The surface this binder covers has two parts: a greasy patch of phenylalanine, leucine, methionine and isoleucine on a helix and the loop after it, and a stretch of strands carrying charged side chains. It belongs to an alkaline-shock protein from Candidatus Desantisbacteria, and the binder is a 63-residue minibinder with two helices. Every structure and every effect on binding described here came from a computer prediction, not a measurement.

Target sequence: MLERNELGVVKISRQVIAGIASRSAREIKGVQGIGGGFLNRMGHIFGIDSFQSVKSEILTNGEVIVSIPIIIEYGKEVSSMAQEVQEKIRKDIEELTGLEVARVDVRVEEVK

Starting binder: HSPEYMSPEELDEYYSITYRSIAEGGREIAEKIESEEKRRLFLRLVAEELEKLVEEYERRRAQ

Predicted starting complex, target first:
């Protein structure tokens, strides 16, 4: 997808958005990692290295949706952690890409 | 809170979401596996993981 701004044309892909989301989630204290470990491991064994557990879509109106599974630290409140990750991801995507985020779905898969 | 201390309602939701995530993601990966033999093996491994998840859920729900 190409995005025009005052400085020129910027290409923003779903993979870039997913990468921002993944990095943003890891920056929140208490997030131990990105979920989907079984599928990532099995996919790799079967030669599928392109599976991304963080999903993003760019809607026809230009807005972004993101779905991300996370692993959180033992002792953290699940709802509070999910909301904190949601807000961080929205902020970072909007700041780095200029796209509006319609929704961030955070799923807590495991607590360690 | 950890999964080990979830309320019955939270436990139901956690396992439901996790089950769907593994089933859906497994299907996505299987679509990318070209060999029918390997795809079938992969899907069998996904099914085994889902079975383990259900058994874990049932064990914890009974507590």
């Amino acid at each position: 997808m190409l995005e025009r701004n005052e400085l020129g044309v910027v290409k923003i892909s779903r993979q870039v958005i997913a990468g921002i989301a993944s990095r943003s989630a890891r920056e929140i204290k208490g997030v131990q990692g990105i979920g989907g470990g079984f599928l990532n491991r099995m996919g790799h064994i079967f030669g599928i290295d392109s599976f991304q557990s963080v999903k993003s879509e760019i809607l026809t109106n230009g807005e972004v949706i993101v779905s991300i599974p996370i692993i959180i630290e033992y002792g953290k409140e699940v709802s509070s952690m999910a909301q904190e990750v949601q807000e961080k991801i929205r902020k970072d995507i909007e700041e780095l890409t200029g796209l509006e985020v319609a929704r961030v779905d955070v799923r807590v898969e495991e607590v360690k | 809170h950890s999964p080990e201390y979830m309320s019955p309602e939270e436990l139901d939701e956690y396992y439901s979401i996790t089950y769907r995530s593994i089933a859906e993601g497994g299907r996505e990966i299987a679509e990318k596996i070209e060999s029918e033999e390997k795809r079938r093996l992969f899907l069998r491994l996904v099914a085994e993981e889902l079975e383990k998840l259900v058994e874990e859920y049932e064990r914890r729900r009974a507590q």

In the starting model, binder I29, I33, L41, F42 and L45 lay against the greasy patch, while binder Y14, I17, S21 and E28, on the first helix, reached the strands.

Round 1 tried E28→K/K38→E, which was disfavored by the calculation. Binder E28 had formed a salt bridge with target K55, and binder K38 had rested on target F46. The variant could not be placed reliably. Setting lysine against lysine is a plausible cause, though neither substitution was tested alone.

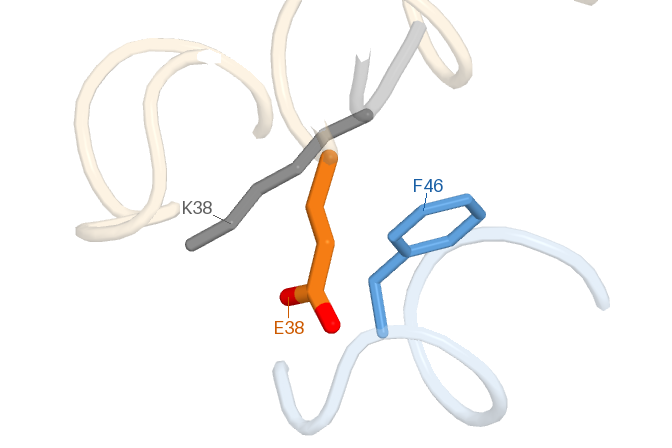
Binder K38→E near target F46, with the old side chain gray, the new one orange and the target blue, as in all the close-ups. The close-ups each come from a single predicted structure, whose polar contacts are dashed; some don't hold up in repeat predictions, and the text doesn't count them.

Round 2, T18→A, left predicted binding about the same, so the starting design remained the current lead. The threonine had only grazed target E109 and the alanine only grazed target R107, so little seemed to be at stake.

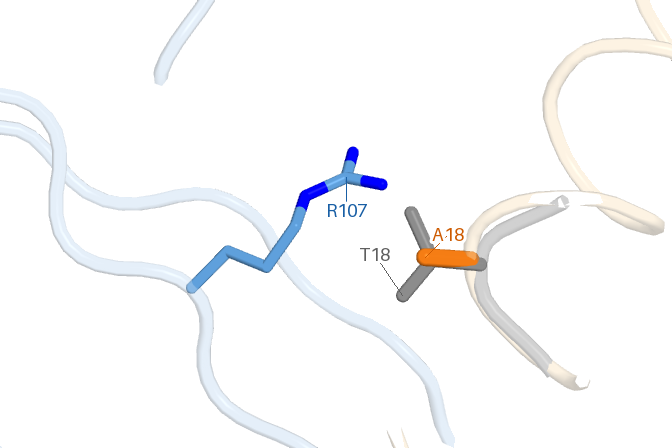
T18→A near target R107, with the old binder laid onto the new pose.

In round 3, Y14→I/L41→E was predicted to boost binding and became the current lead. Binder Y14 had leaned on target E109 and hydrogen-bonded to its backbone. Isoleucine gave up that bond but lay against both V108 and E109 of the target, while binder E41 touched target F46 as the leucine had. A compact, branched side chain may fit the strand better, but the credit belongs to the pair.

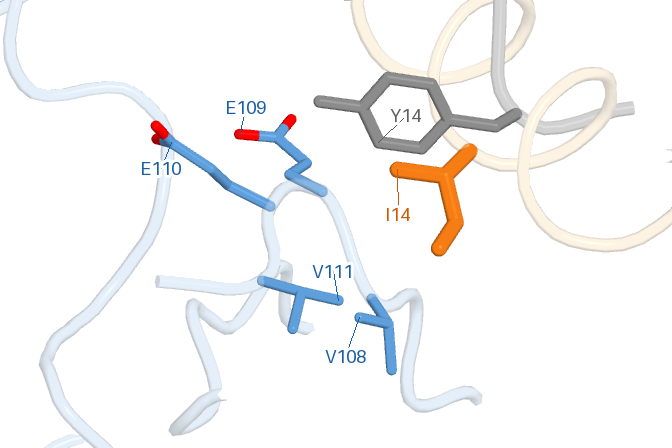
Y14→I beside target V108, E109, E110 and V111.

The calculation disfavored I14→K in round 4. Lysine traded the packing on target V108 and E109 for a hydrogen bond to the backbone of target V111. Other contacts rearranged too: binder M6 and E10 reached target Y74, binder I17 moved from target R107 to E109, and binder T18 and K32 lost their contacts with target E109 and S50, respectively. The new contacts apparently did not repay the lost ones.

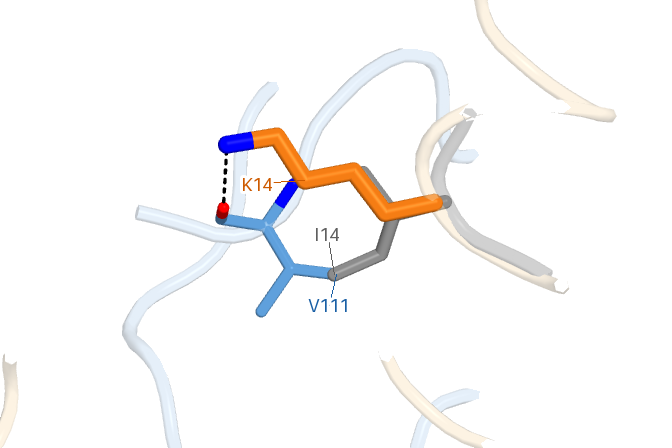
I14→K near target V111, with the old binder laid onto the new pose.

Round 5 brought I14→Q/T18→E, predicted to diminish binding. In the current lead, binder T18 lay against target E109 and hydrogen-bonded to its backbone, next to the packing made by binder I14. Neither replacement held a lasting contact. The binder shifted, its I17 leaving target R107 and its L45 meeting target M42. Lost nonpolar packing and repulsion from target E109 could both have contributed.

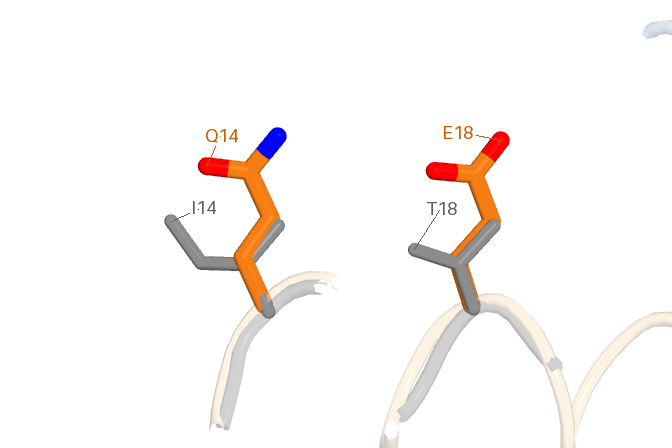
I14→Q/T18→E, with the old binder laid onto the new pose and no target residue close enough to draw.

I22→T, in round 6, was favored by the calculation and carried forward. Both side chains merely brushed target F38 and L39, so the contacts do not explain the gain.

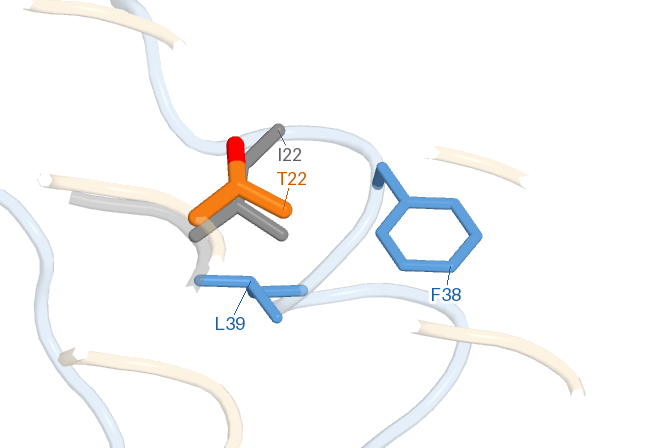
I22→T beside target F38 and L39.

Round 7 tested R60→M, which was predicted to diminish binding. The arginine, late in the second helix, had lightly touched target Y74 and V111, whereas methionine found no stable partner. The hydrogen bond from binder S21 to target E109 also disappeared, hinting that a peripheral change can disturb distant contacts.

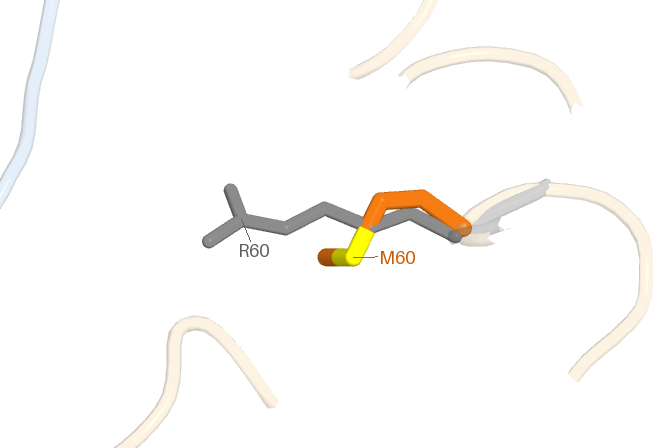
R60→M, with the old binder laid onto the new pose and no target residue within drawing range.

In round 8, I29→E/F42→Y was strongly disfavored. Binder I29 had nestled among target L39, G43, I48 and F51, and binder F42 had covered target M42 and F46. The variant had no dependable bound arrangement. Burying a charge or a hydroxyl without a polar partner is costly, so either substitution could have spoiled this greasy contact.

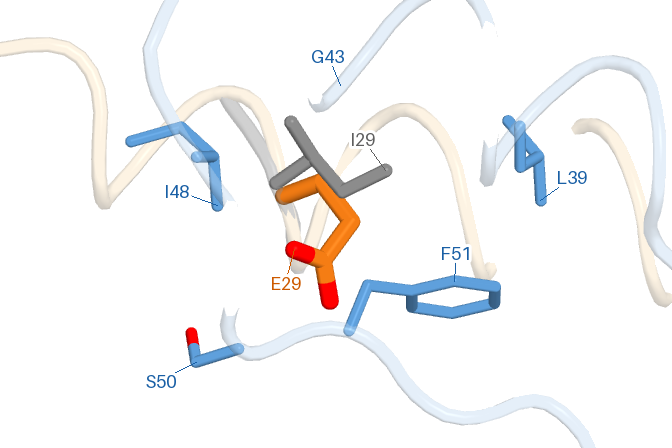
I29→E among target L39, G43, I48, S50 and F51, with the variant laid onto the earlier pose.

F42→S alone, in round 9, was predicted to diminish binding sharply. The model could no longer settle on a position for the binder. Serine is small and polar, and presumably could not replace the ring's broad contact with target M42 and F46.

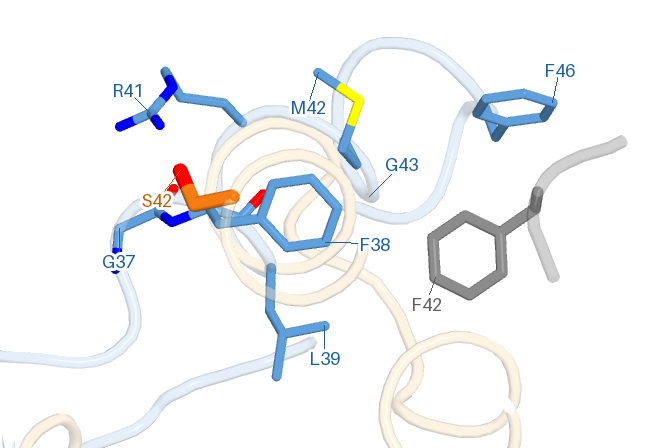
F42→S facing target residues including F38, M42 and F46, with the variant laid onto the earlier pose.

Round 10 introduced E4→F, and the calculation disfavored it. In the binder's opening loop, glutamate had rested against target Y74, while phenylalanine made a hydrogen bond to it through the binder backbone. Such a bond needs no aromatic ring, so the new side chain seemed to add nothing.

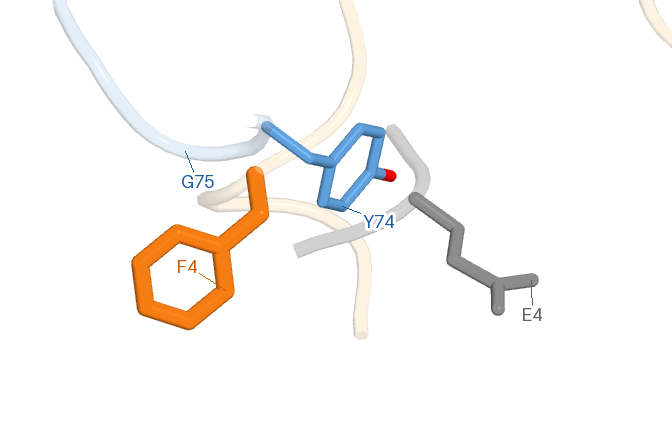
E4→F near target Y74 and G75, with the old binder laid onto the new pose.

Round 11, E4→F/K52→E, was also disfavored. This time binder F4 did lie against target Y74, and binder I14 gained a contact with target V78, while binder position 52 had no persistent contact before or after. These contacts leave the loss unexplained.

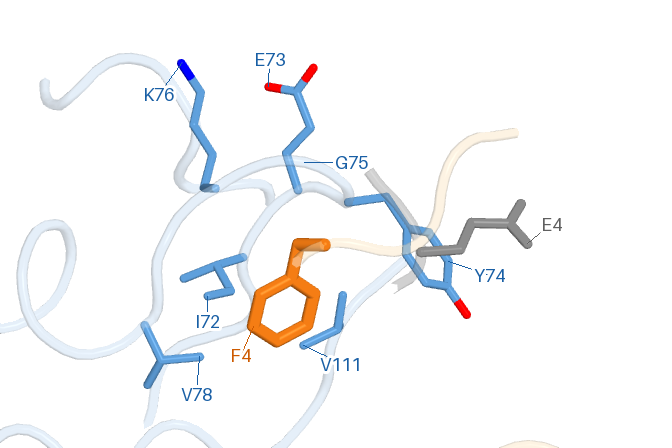
E4→F near target residues including Y74, G75 and V78, with the old binder laid onto the new pose.

For G26→F/K38→F in round 12, the prediction was greatly diminished binding. Binder G26 had just reached target L39, binder K38 had lain on target F46, and the variant could not be positioned with confidence. A ring in place of glycine may have crowded the interface, although the other substitution cannot be ruled out.

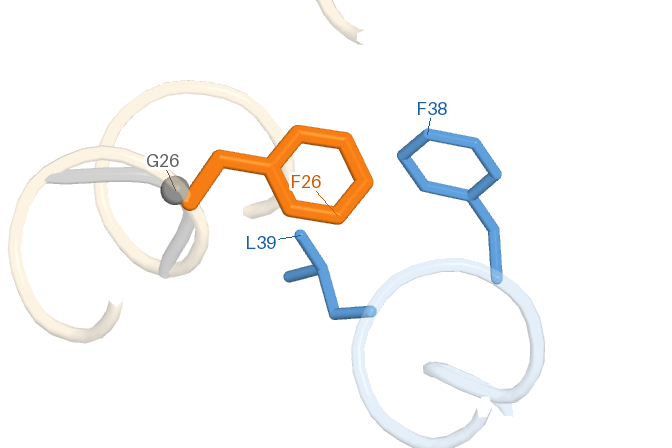
G26→F beside target F38 and L39, with the variant laid onto the earlier pose.

The calculation favored T18→A/L45→V in round 13, making it the current lead. Binder L45 had contacted target F46, but valine sat against target F38 and M42. Alanine gave up the hydrogen bond to target E109, binder I17 gained packing on that residue, and binder K38 left target F46. Valine may suit the target helix better, but T18→A had been tested alone only in a different background, so the two effects cannot be separated.

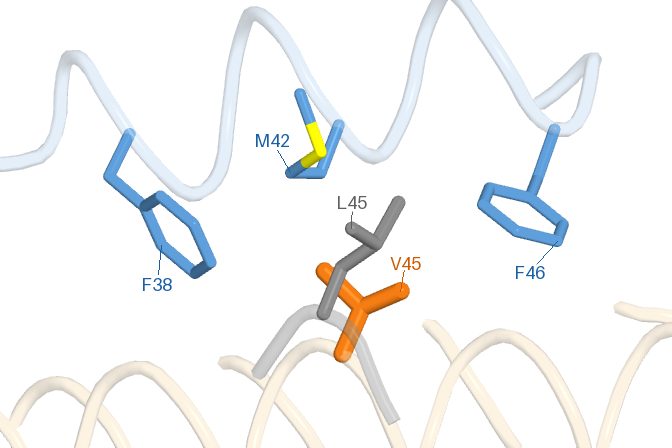
L45→V beside target F38, M42 and F46.

Round 14 combined L11→I/F42→S and was heavily disfavored. Binder L11 had made no regular contact, whereas binder F42 still covered target M42 and F46. No convincing complex emerged, and round 9 suggests that losing the ring was enough to account for that.

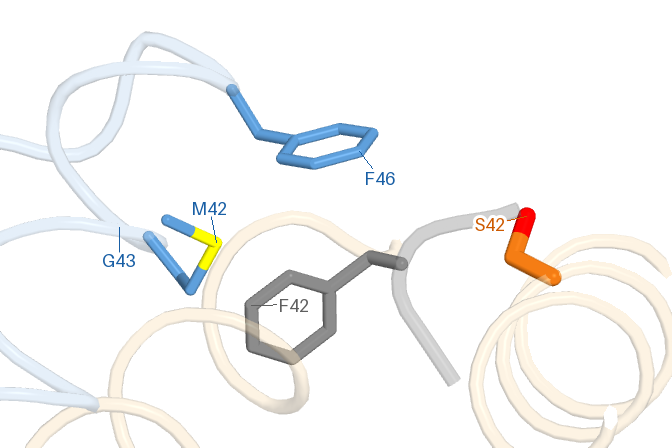
F42→S near target M42, G43 and F46, with the variant laid onto the earlier pose.

Round 15 applied F42→S by itself to the current lead, and it was again predicted to diminish binding severely. The binder had no reliable placement, so its valine at 45, despite also touching target M42, evidently could not stand in for the phenylalanine.

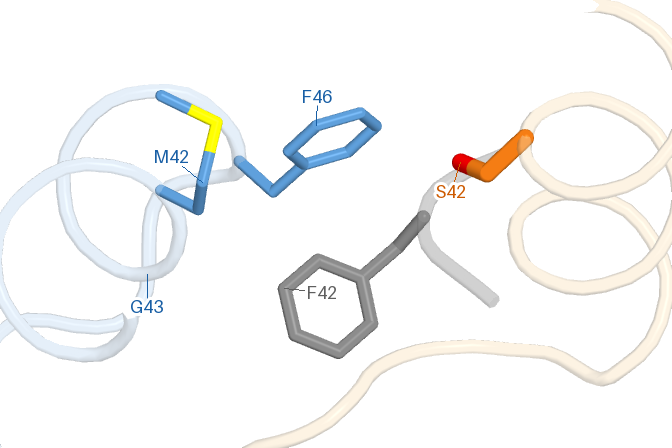
F42→S opposite target M42, G43 and F46, with the variant overlaid on the earlier pose.

In round 16, G25→L was strongly disfavored by the calculation. Glycine had sat just within reach of target L39 and F51, and with leucine the bound position became uncertain. Although leucine matches the greasy chemistry there, the binder helix probably passes too close to leave room for it.

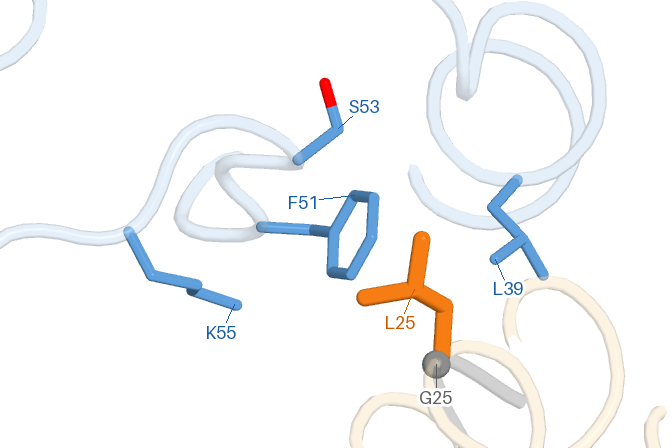
G25→L near target L39, F51, S53 and K55, with the variant laid onto the earlier pose.

Round 17, K52→R, was predicted to boost binding and was kept. Neither lysine nor arginine engaged the target consistently, so the contacts offer no reason for the improvement.

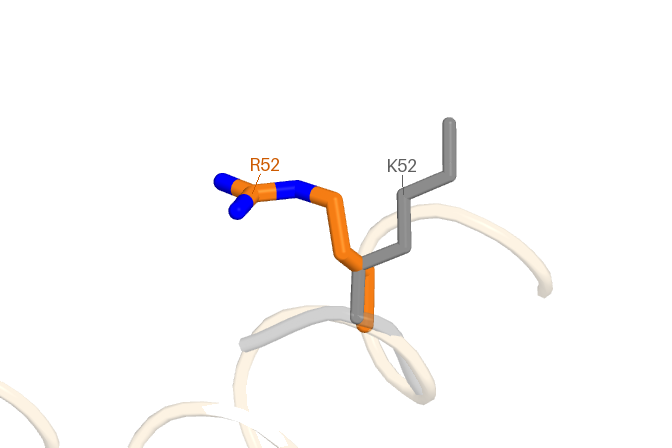
K52→R, with no target residue close enough to draw.

The best design overall thus carried Y14→I/T18→A/I22→T/L41→E/L45→V/K52→R. The calculation favored it far above the start and modelled its interface with confidence.

Final binder: HSPEYMSPEELDEIYSIAYRSTAEGGREIAEKIESEEKRREFLRVVAEELERLVEEYERRRAQ

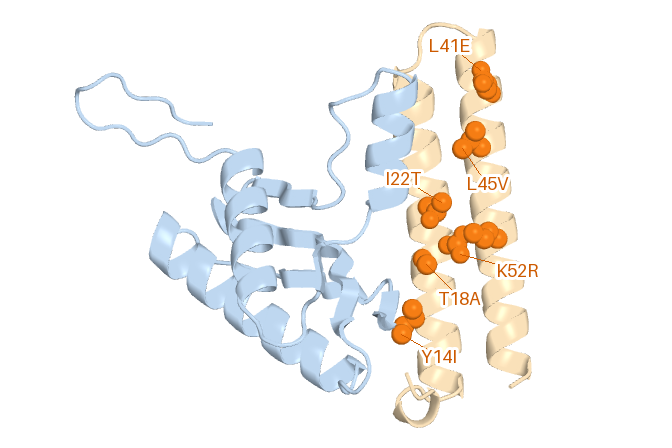
The whole final complex, with the target pale blue, the binder pale orange and side chains that differ from the start as orange spheres.

What the predictions favor against this target is, first, close nonpolar cover of the greasy patch. That means a phenylalanine at binder position 42 over target M42 and F46, and isoleucine at 29 among target L39, G43, I48 and F51, supported by binder I33 and V45, with binder T22 on target F38. Along the strands, they favor branched nonpolar packing from binder I14 on target V108 and E109, accompanied by binder I17. The final model also has polar links from binder E28 to target K55, binder S21 to target R107 and binder K32 to target S50, though none was tested alone. Arginine was preferred at binder 52 for no visible reason.

On the binder, the predictions argue against serine at 42, a bulky replacement for G25, lysine at 14, phenylalanine at 4 and methionine at 60. Less certainly, because the evidence came from paired substitutions, they also argue against a charge at 29, bulk at 26 and reversing the charge at 28.